Nanobody substitutions against a Xenorhabdus phage integrase domain

The starting design is a nanobody modelled against a phage integrase N-terminal SAM-like domain-containing protein from Xenorhabdus, where it sits across a loop and neighboring helices. All structures and binding changes here are computed, not measured.

Target: MSRGKNNMLHTAEAHSWEALLEEYFFSHILRPDTEWSYRKVTRGFIRFMGEAASPAQITHRDVLRWRRHLLVEKKQSSHTWNNKVAHLRAIFNFGMAQKLLPHTDNPFNHAVVKKEKKKKKILSQ

Starting nanobody: QVQLVESGGGLVQVGGSLRLSCVVSGSNFSDSGVGWYRQAPGKRREMVADITYDDRTAYAGSVKGRFTISRDNAKKTSYLQMNNVKPEDTGVYYCRLFGLDEYWGQGTQVTVSS

Structure prediction before any mutation:
């Protein structure tokens, strides 16, 4: 069965997660364990969204729904979540810069959660 | 507990139509995407169609233009309308629920005969 070859002439450059990732890793020299981490994070997001959510169609709302799922339902730490955001934000910044993605604003921007505040030393007089 | 029940399978003639249903219970259906998959004997399970929580759809190339996925959040149900069926559409059709842990139904048999 042939994959949809005839629709690649128009807007197909980043309609595939596989194509986006392969371009990213071709363009970046990463340690093998770093590349594996990026692939694992991306697979997790695809598993959450399903195949109908191509990279070009991802919205900030999709990212916030994933955040709620991971932090509230799966009880992952904010540190783990912020790392996942950083991975996908880097991939999407690359895709936008290379015109592989149509976004004008990265959907992974403003998705991190605040870390615990350091206690300030109280300055008394 | 989440449960998915497929129905609507059966025998259908080549060129005919069939509508499958996947009823979901025990979940927040409106927040989850739904996928339909099929498995023919001796083959691995393959994607047929997906629909997101907000009605974005994708289809396998082999069924595009012939099958339509839809959802009805009030009935917690996804539908797969199969038109102009072909012998290669024969198999067990499964639904799955995205967004939480991966959930599968037990499947419904579709058999296309000439």
């Amino acid at each position: 069965m042939s994959r949809g070859k005839n629709n690649m002439l128009h807007t197909a450059e980043a309609h595939s997660w596989e194509a986006l990732l392969e371009e990213y890793f071709f363009s970046h020299i990463l340690r093998p364990d770093t590349e594996w981490s990026y692939r694992k994070v991306t697979r997790g997001f695809i598993r959450f969204m399903g195949e109908a959510a191509s990279p070009a169609q991802i919205t900030h709302r999709d990212v916030l729904r994933w955040r709620r799922h991971l932090l509230v339902e799966k009880k992952q730490s904010s540190h783990t979540w912020n790392n996942k955001v950083a991975h996908l934000r880097a991939i999407f910044n690359f895709g936008m810069a290379q015109k592989l993605l149509p976004h004008t604003d990265n959907p992974f921007n403003h998705a991190v959660v605040k870390k615990e505040k350091k206690k300030k030393k109280i300055l008394s007089q | 507990q989440v449960q998915l029940v497929e129905s609507g399978g059966g025998l259908v003639q080549v060129g005919g139509s069939l509508r499958l249903s996947c009823v979901v219970s025990g979940s927040n259906f409106s927040d989850s995407g739904v996928g339909w998959y099929r498995q023919a004997p001796g083959k691995r399970r393959e994607m047929v169609a997906d629909i997101t929580y907000d009605d974005r759809t994708a289809y396998a190339g082999s069924v595009k233009g012939r099958f339509t996925i839809s959802r009805d959040n009030a009935k917690k149900t996804s539908y797969l309308q199969m038109n102009n069926v072909k012998p290669e559409d024969t198999g067990v059709y499964y639904c799955r629920l995205f967004g939480l842990d991966e959930y599968w139904g037990q499947g419904t048999q579709v058999t296309v005969s000439s």

Numbering is sequential along each chain, not by antibody convention. The binder's CDR2 and framework Met47 cover target loop residues Glu51 and Ala52, and CDR2 also reaches the target's helical Gln57, Asp62 and Arg65. CDR1 touches target Arg65, while CDR3 meets target Gly50, His69 and Lys74. Each variant is compared with the working design, the best so far.

Problem 1. Binder Ser32 grazes target Arg65, while Arg56 hydrogen-bonds to target Gln57's backbone and salt-bridges target Asp62. What happens with glutamate in place of Ser32 and tyrosine in place of Arg56?

Solution. The variant is predicted to bind far worse, with no reliable pose. Neutral tyrosine cannot keep the salt bridge, which may contribute.

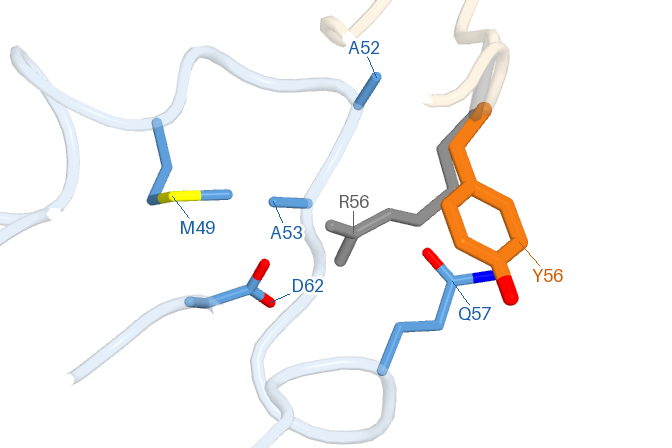
Tyrosine (orange) in place of Arg56 (gray), overlaid on the earlier pose with target Gln57 and Asp62 (blue). Here and below, any dashes link polar atoms that lie close in one sampled model; some don't hold up in repeat predictions, and the text doesn't count them.

Problem 2. Binder Tyr53 hydrogen-bonds to target Asp62 and rests against target Arg65; Gly99's backbone bonds to target His69. How do alanine in place of Tyr53 and tyrosine in place of Gly99 fare?

Solution. Predicted binding is much worse, and placement is uncertain. Losing the ring and hydroxyl at 53, or crowding CDR3, could be responsible.

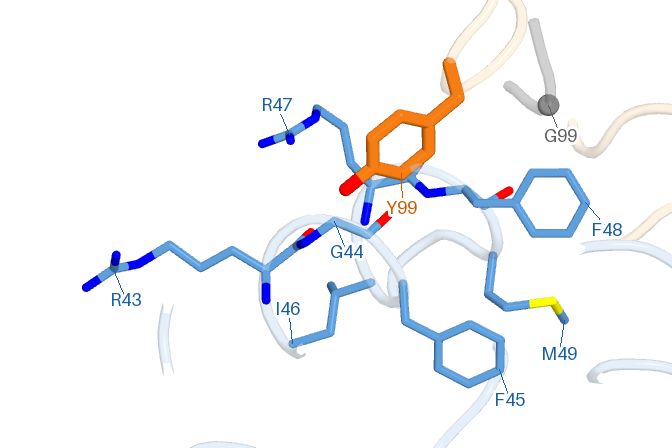
Tyrosine in place of Gly99, overlaid on the earlier pose with target Arg47 and Phe48.

Problem 3. Binder Asp50 lies against the target loop, bonding to its backbone, and Asp101 salt-bridges target Lys74. What about arginine in place of Asp50 and glutamate in place of Asp101?

Solution. This pair is predicted to bind far worse and yields no dependable pose. Glutamate preserves its charge, so the bulky charge reversal at 50 is the likelier cause.

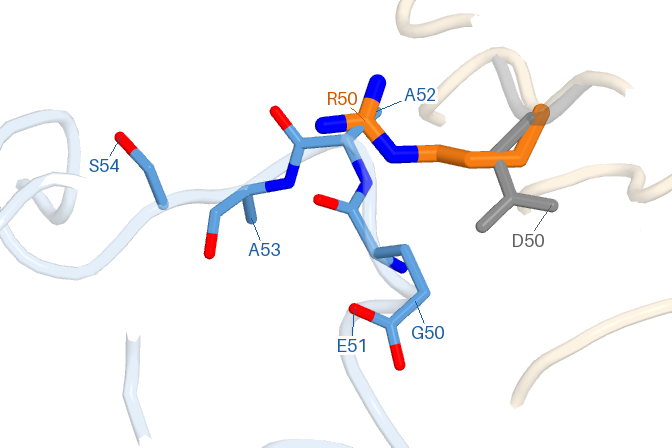
Arginine in place of Asp50, overlaid on the earlier pose with target Glu51 and Ala52.

Problem 4. What follows from threonine in place of Ser32, beside target Arg65, and tyrosine in place of Arg56, the partner of target Gln57 and Asp62?

Solution. Modelled binding is far worse. In a different pose, Thr32 has no steady contact and Tyr56 only brushes target Ala52 and Gln57. Tyr56 now appears in two poor variants, suggesting that the arginine matters.

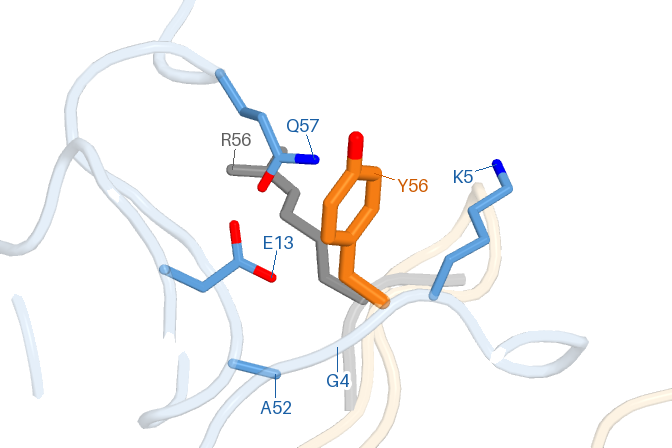
Tyrosine in place of Arg56 with target Ala52 and Gln57, the old binder overlaid on the new pose.

Problem 5. Binder Asp50 bonds to target Glu51's backbone, and Phe98 covers target Gly50. How do lysine in place of Asp50 and methionine in place of Phe98 perform?

Solution. The nanobody is predicted to bind much worse, without a trustworthy pose. Lysine cannot accept hydrogen bonds as aspartate does, a plausible cause, though Met98 may contribute.

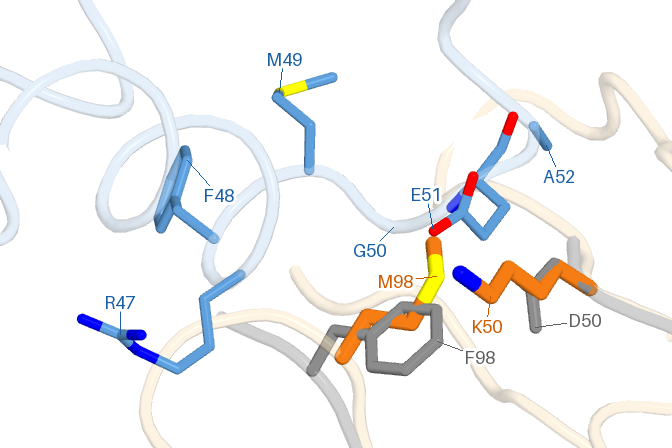
Lysine in place of Asp50 and methionine in place of Phe98, overlaid on the earlier pose with target Gly50 and Glu51.

Problem 6. Binder Arg56 and Asp101 pair with target Asp62 and Lys74, respectively. What comes of asparagine in place of Arg56 and glutamine in place of Asp101?

Solution. Far worse binding is predicted, and no clear pose emerges. Neutral amides probably cannot compensate for the salt bridges.

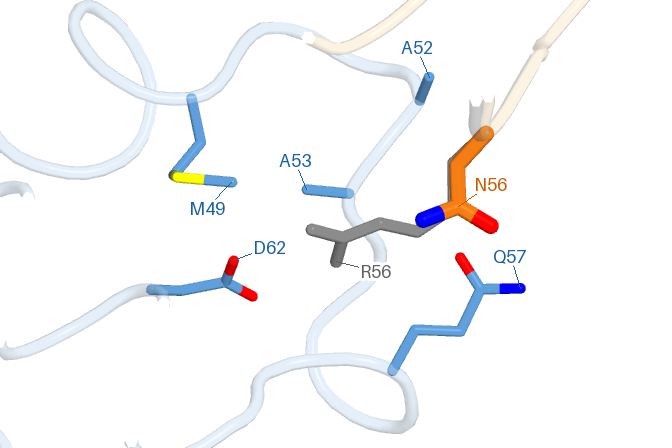
Asparagine in place of Arg56, overlaid on the earlier pose with target Gln57 and Asp62.

Problem 7. Binder Ala58 touches target Ala52, Phe98 covers target Gly50, and Leu100 grazes target Glu73. What about leucine in place of Ala58, serine in place of Phe98 and glutamate in place of Leu100?

Solution. This variant is predicted to bind better and becomes the working design. Leu58 also reaches target Glu51, Ser98 hydrogen-bonds to target Phe48's backbone, and Glu100 skims target His69 and Lys74. Binder Gly99 trades target His69 for target Arg47's backbone. The smaller Ser98 may let CDR3 settle closer, although its effect is not isolated.

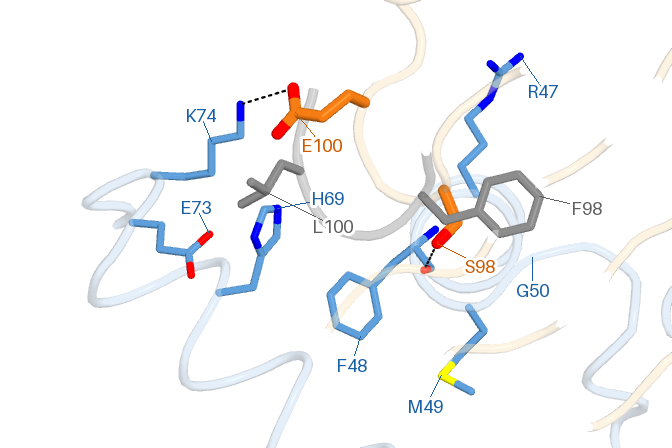
Serine in place of Phe98 and glutamate in place of Leu100, with target Phe48, His69 and Lys74.

Problem 8. Binder Asp50 and Thr52 hold the target loop, while Arg96 sits near the likewise positive target Arg47. How do proline in place of Asp50, isoleucine in place of Thr52 and glutamine in place of Arg96 fare?

Solution. Predicted binding becomes far worse. Ile52 packs more widely, but Pro50 lacks aspartate's hydrogen bonds and Gln96 has no stable contact. Extra packing and relief of repulsion apparently cannot replace those bonds.

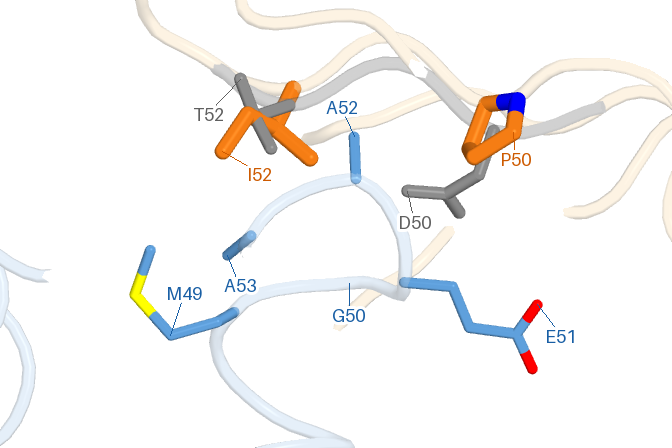
Isoleucine in place of Thr52 and proline in place of Asp50, with target Met49 through Ala53.

Problem 9. Binder Thr57 brushes target Ala52, and Gly99 bonds backbone to backbone with target Arg47. What happens with valine in place of Thr57 and glutamine in place of Gly99?

Solution. Better binding is predicted, and both substitutions carry forward. Their own contacts stay the same, so the benefit may be indirect: binder Arg96 gains a bond to target Arg47's backbone and Glu100 meets target Gly44, although Ser98 loses its bond.

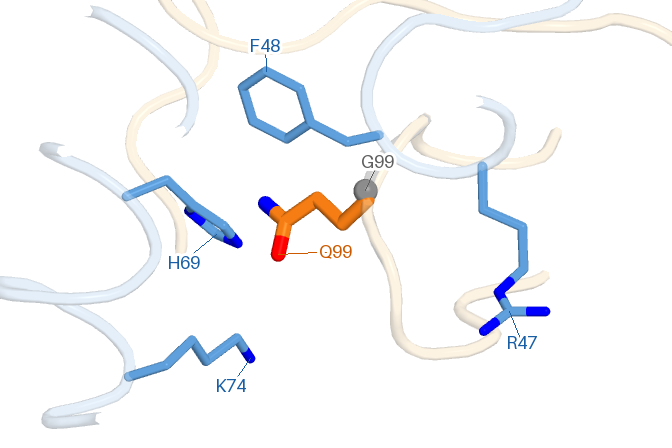
Glutamine in place of Gly99, with target Arg47 and Phe48.

Problem 10. Binder Asp50 and Thr52 lie against the target loop, and Ser98 skims target Arg47 through Gly50. What about tyrosine in place of both Asp50 and Thr52, with aspartate in place of Ser98?

Solution. The result is predicted to bind far worse and cannot be placed reliably. Two large rings may crowd the loop.

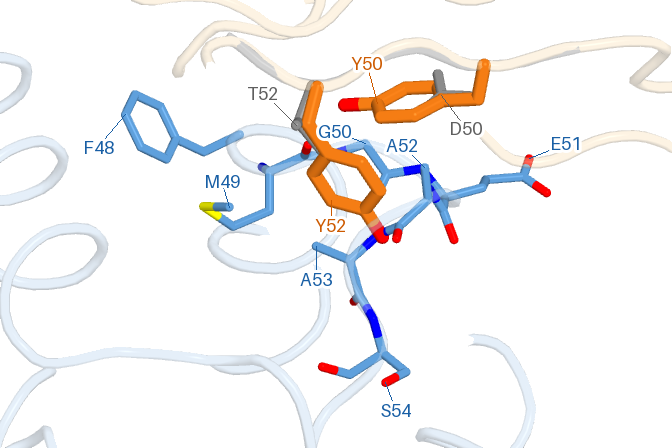
Tyrosines in place of Asp50 and Thr52, overlaid on the earlier pose with target Gly50 through Ala53.

Problem 11. Binder Tyr53 contacts target Met49, Asp62 and Arg65, Ser98 grazes target Gly50, and Gln99 bonds to target Arg47. What follows from phenylalanine in place of both Tyr53 and Ser98, with glycine in place of Gln99?

Solution. Computed binding is much worse. Phe53 retains only target Arg65, Phe98 covers target Met49 and Gly50, and binder positions 96 and 99 lose their bonds to target Arg47. Both the missing hydroxyl and the bulk at 98 are suspects.

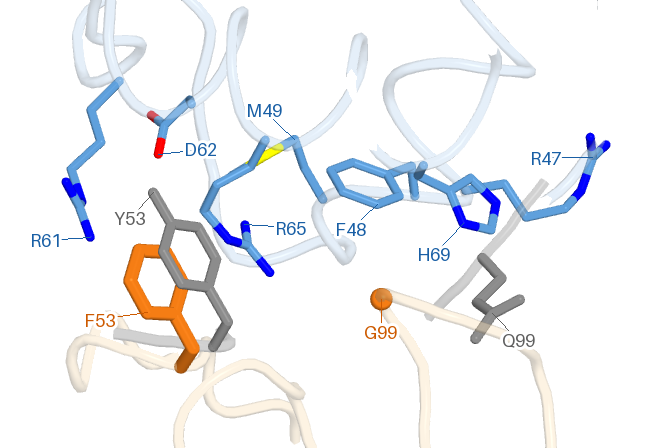
Phenylalanine in place of Tyr53 and glycine in place of Gln99, with target Arg47, Asp62 and Arg65.

Problem 12. Binder Tyr53 bonds to target Asp62, Leu58 covers target Glu51 and Ala52, and Glu100 engages target Gly44, Arg47, Trp66 and Lys84. How do phenylalanine in place of Tyr53, alanine in place of Leu58 and leucine in place of Glu100 perform?

Solution. This variant is predicted to bind worse. Phe53 loses the hydrogen bond and Ala58 reaches only target Ala52. Leu100 exchanges polar contacts for packing against target Phe48, His69, Leu70 and Lys74, perhaps partly compensating.

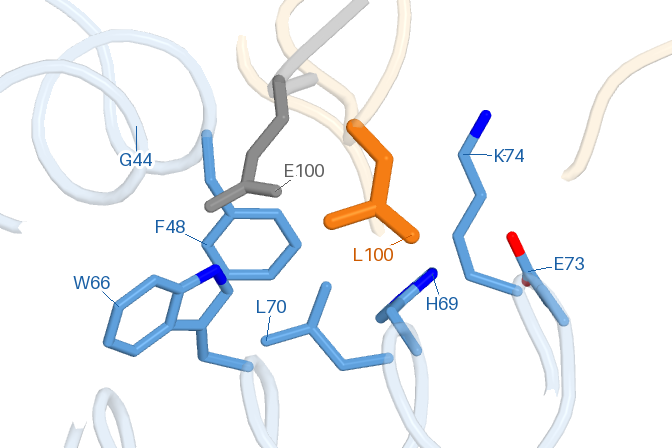
Leucine in place of Glu100, with target Phe48, His69, Leu70 and Lys74.

Problem 13. Binder Asn28 has no steady contact, Tyr53 meets target Met49, Asp62 and Arg65, and Glu102 grazes target Arg47. What about aspartate in place of both Asn28 and Glu102, with serine in place of Tyr53?

Solution. Far worse binding is expected, with the pose unresolved. Serine is the likeliest cause, being too short to replace tyrosine's contacts.

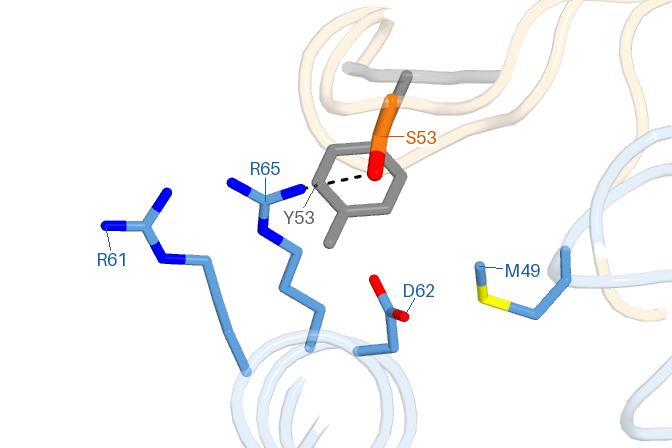
Serine in place of Tyr53, with target Met49, Asp62 and Arg65.

Problem 14. Binder Leu58 rests on target Glu51 and Ala52, and Ser98 skims target Arg47 through Gly50. What comes of alanine in place of Leu58 and phenylalanine in place of Ser98?

Solution. The reversion is predicted to bind far worse. Ala58 loses target Glu51, and Phe98 covers target Gly50. Binder Asp50 loses that same glycine and Arg96 its hydrogen bond, suggesting that the ring displaces its neighbors.

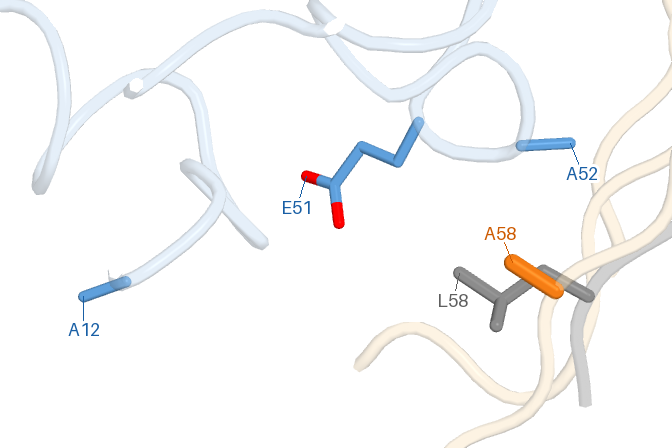
Alanine in place of Leu58, with target Glu51 and Ala52.

Problem 15. Binder Asp50 bonds to the target loop, Tyr53 bonds to target Asp62, and Ser98 brushes target Gly50. How do leucine in place of Asp50, glutamine in place of Tyr53 and tyrosine in place of Ser98 fare?

Solution. Modelled binding is much worse, with no convincing pose. Disrupted CDR2 bonds and bulk at 98 could each contribute.

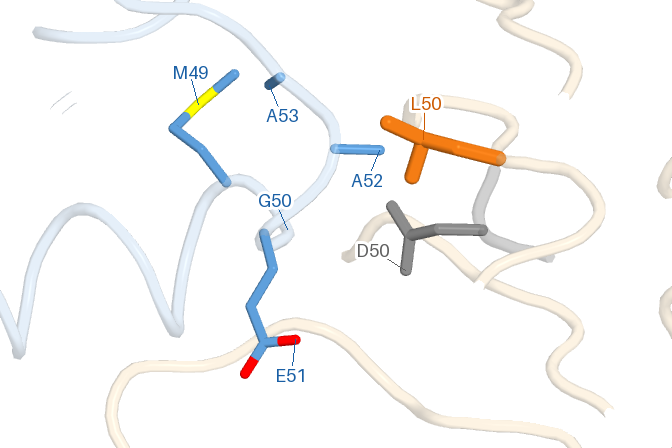
Leucine in place of Asp50, with target Gly50, Glu51 and Ala52.

Problem 16. Binder Tyr53 bonds to target Asp62, while Glu100 bonds to target Trp66 and salt-bridges target Lys84. What happens with phenylalanine in place of Tyr53 and leucine in place of Glu100?

Solution. Worse binding is predicted. The pose shifts, Phe53 keeps only target Arg65, and Leu100 finds no lasting partner. Retaining Leu58 does not rescue this pair, which suggests that lost polar contacts matter.

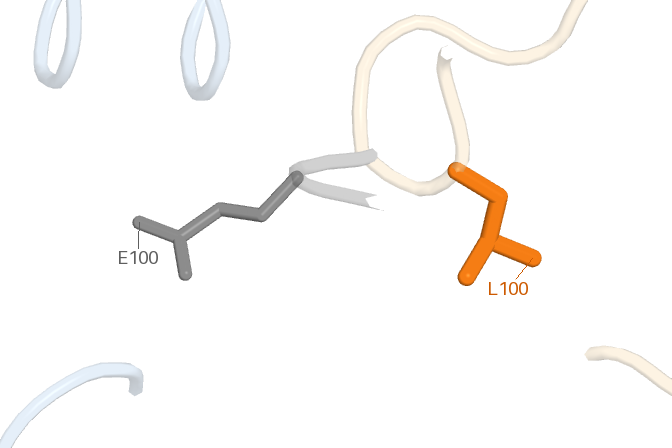
Leucine in place of Glu100, the old binder overlaid on the new pose, with no target residue close enough to draw.

Problem 17. Binder Gln99 bonds to target Arg47's backbone, and Glu100 contacts target Gly44, Arg47, Trp66 and Lys84. What follows from glycine in place of both Gln99 and Glu100?

Solution. The variant is predicted to bind better and becomes the working design. Gly99 bonds backbone to backbone with target Phe48, while Gly100 only brushes target Phe48 and His69. These contacts do not explain the gain, though flexibility may ease CDR3's fit. With Glu100 dispensable here, Phe53 looks more suspect in the earlier losses.

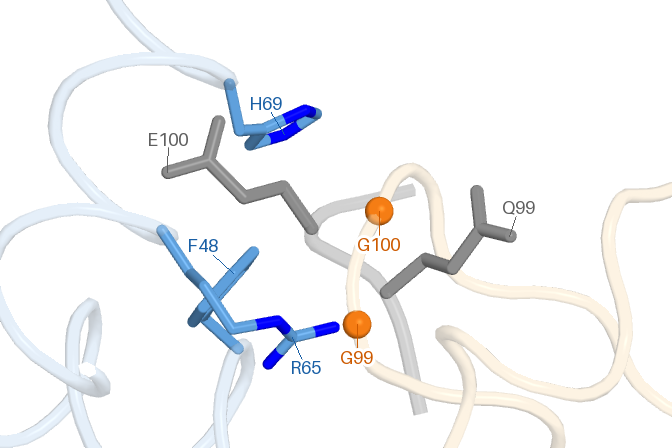
Glycines in place of Gln99 and Glu100 with target Phe48 and His69, the old binder overlaid on the new pose.

This is the best design overall, predicted to bind far better than the start, with a confidently modelled interface. It differs from the start by Val57, Leu58, Ser98 and Gly100.

Final nanobody: QVQLVESGGGLVQVGGSLRLSCVVSGSNFSDSGVGWYRQAPGKRREMVADITYDDRVLYAGSVKGRFTISRDNAKKTSYLQMNNVKPEDTGVYYCRLSGGDEYWGQGTQVTVSS

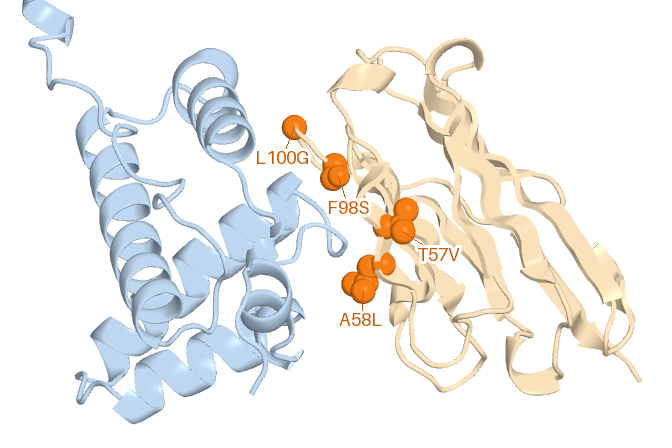
The final complex, with the target pale blue, the binder pale orange and side chains that differ from the start as orange spheres.

The predictions favor a binder anchored by CDR2: aspartate at 50 to bond with the target loop's backbone, tyrosine at 53 for target Asp62 and Arg65, and arginine at 56 for target Gln57 and Asp62. Binder Thr52 and Leu58 add packing against the loop. In CDR3, they favor small residues at 98 through 100, with Arg96 and Gly99 bonding to the backbone of target Arg47 and Phe48, and Asp101 pairing with target Lys74.

Because substitutions come in groups, these preferences are inferences. The predictions weigh against replacing binder Asp50 or Arg56, removing Tyr53's ring or hydroxyl, and returning an aromatic side chain to position 98.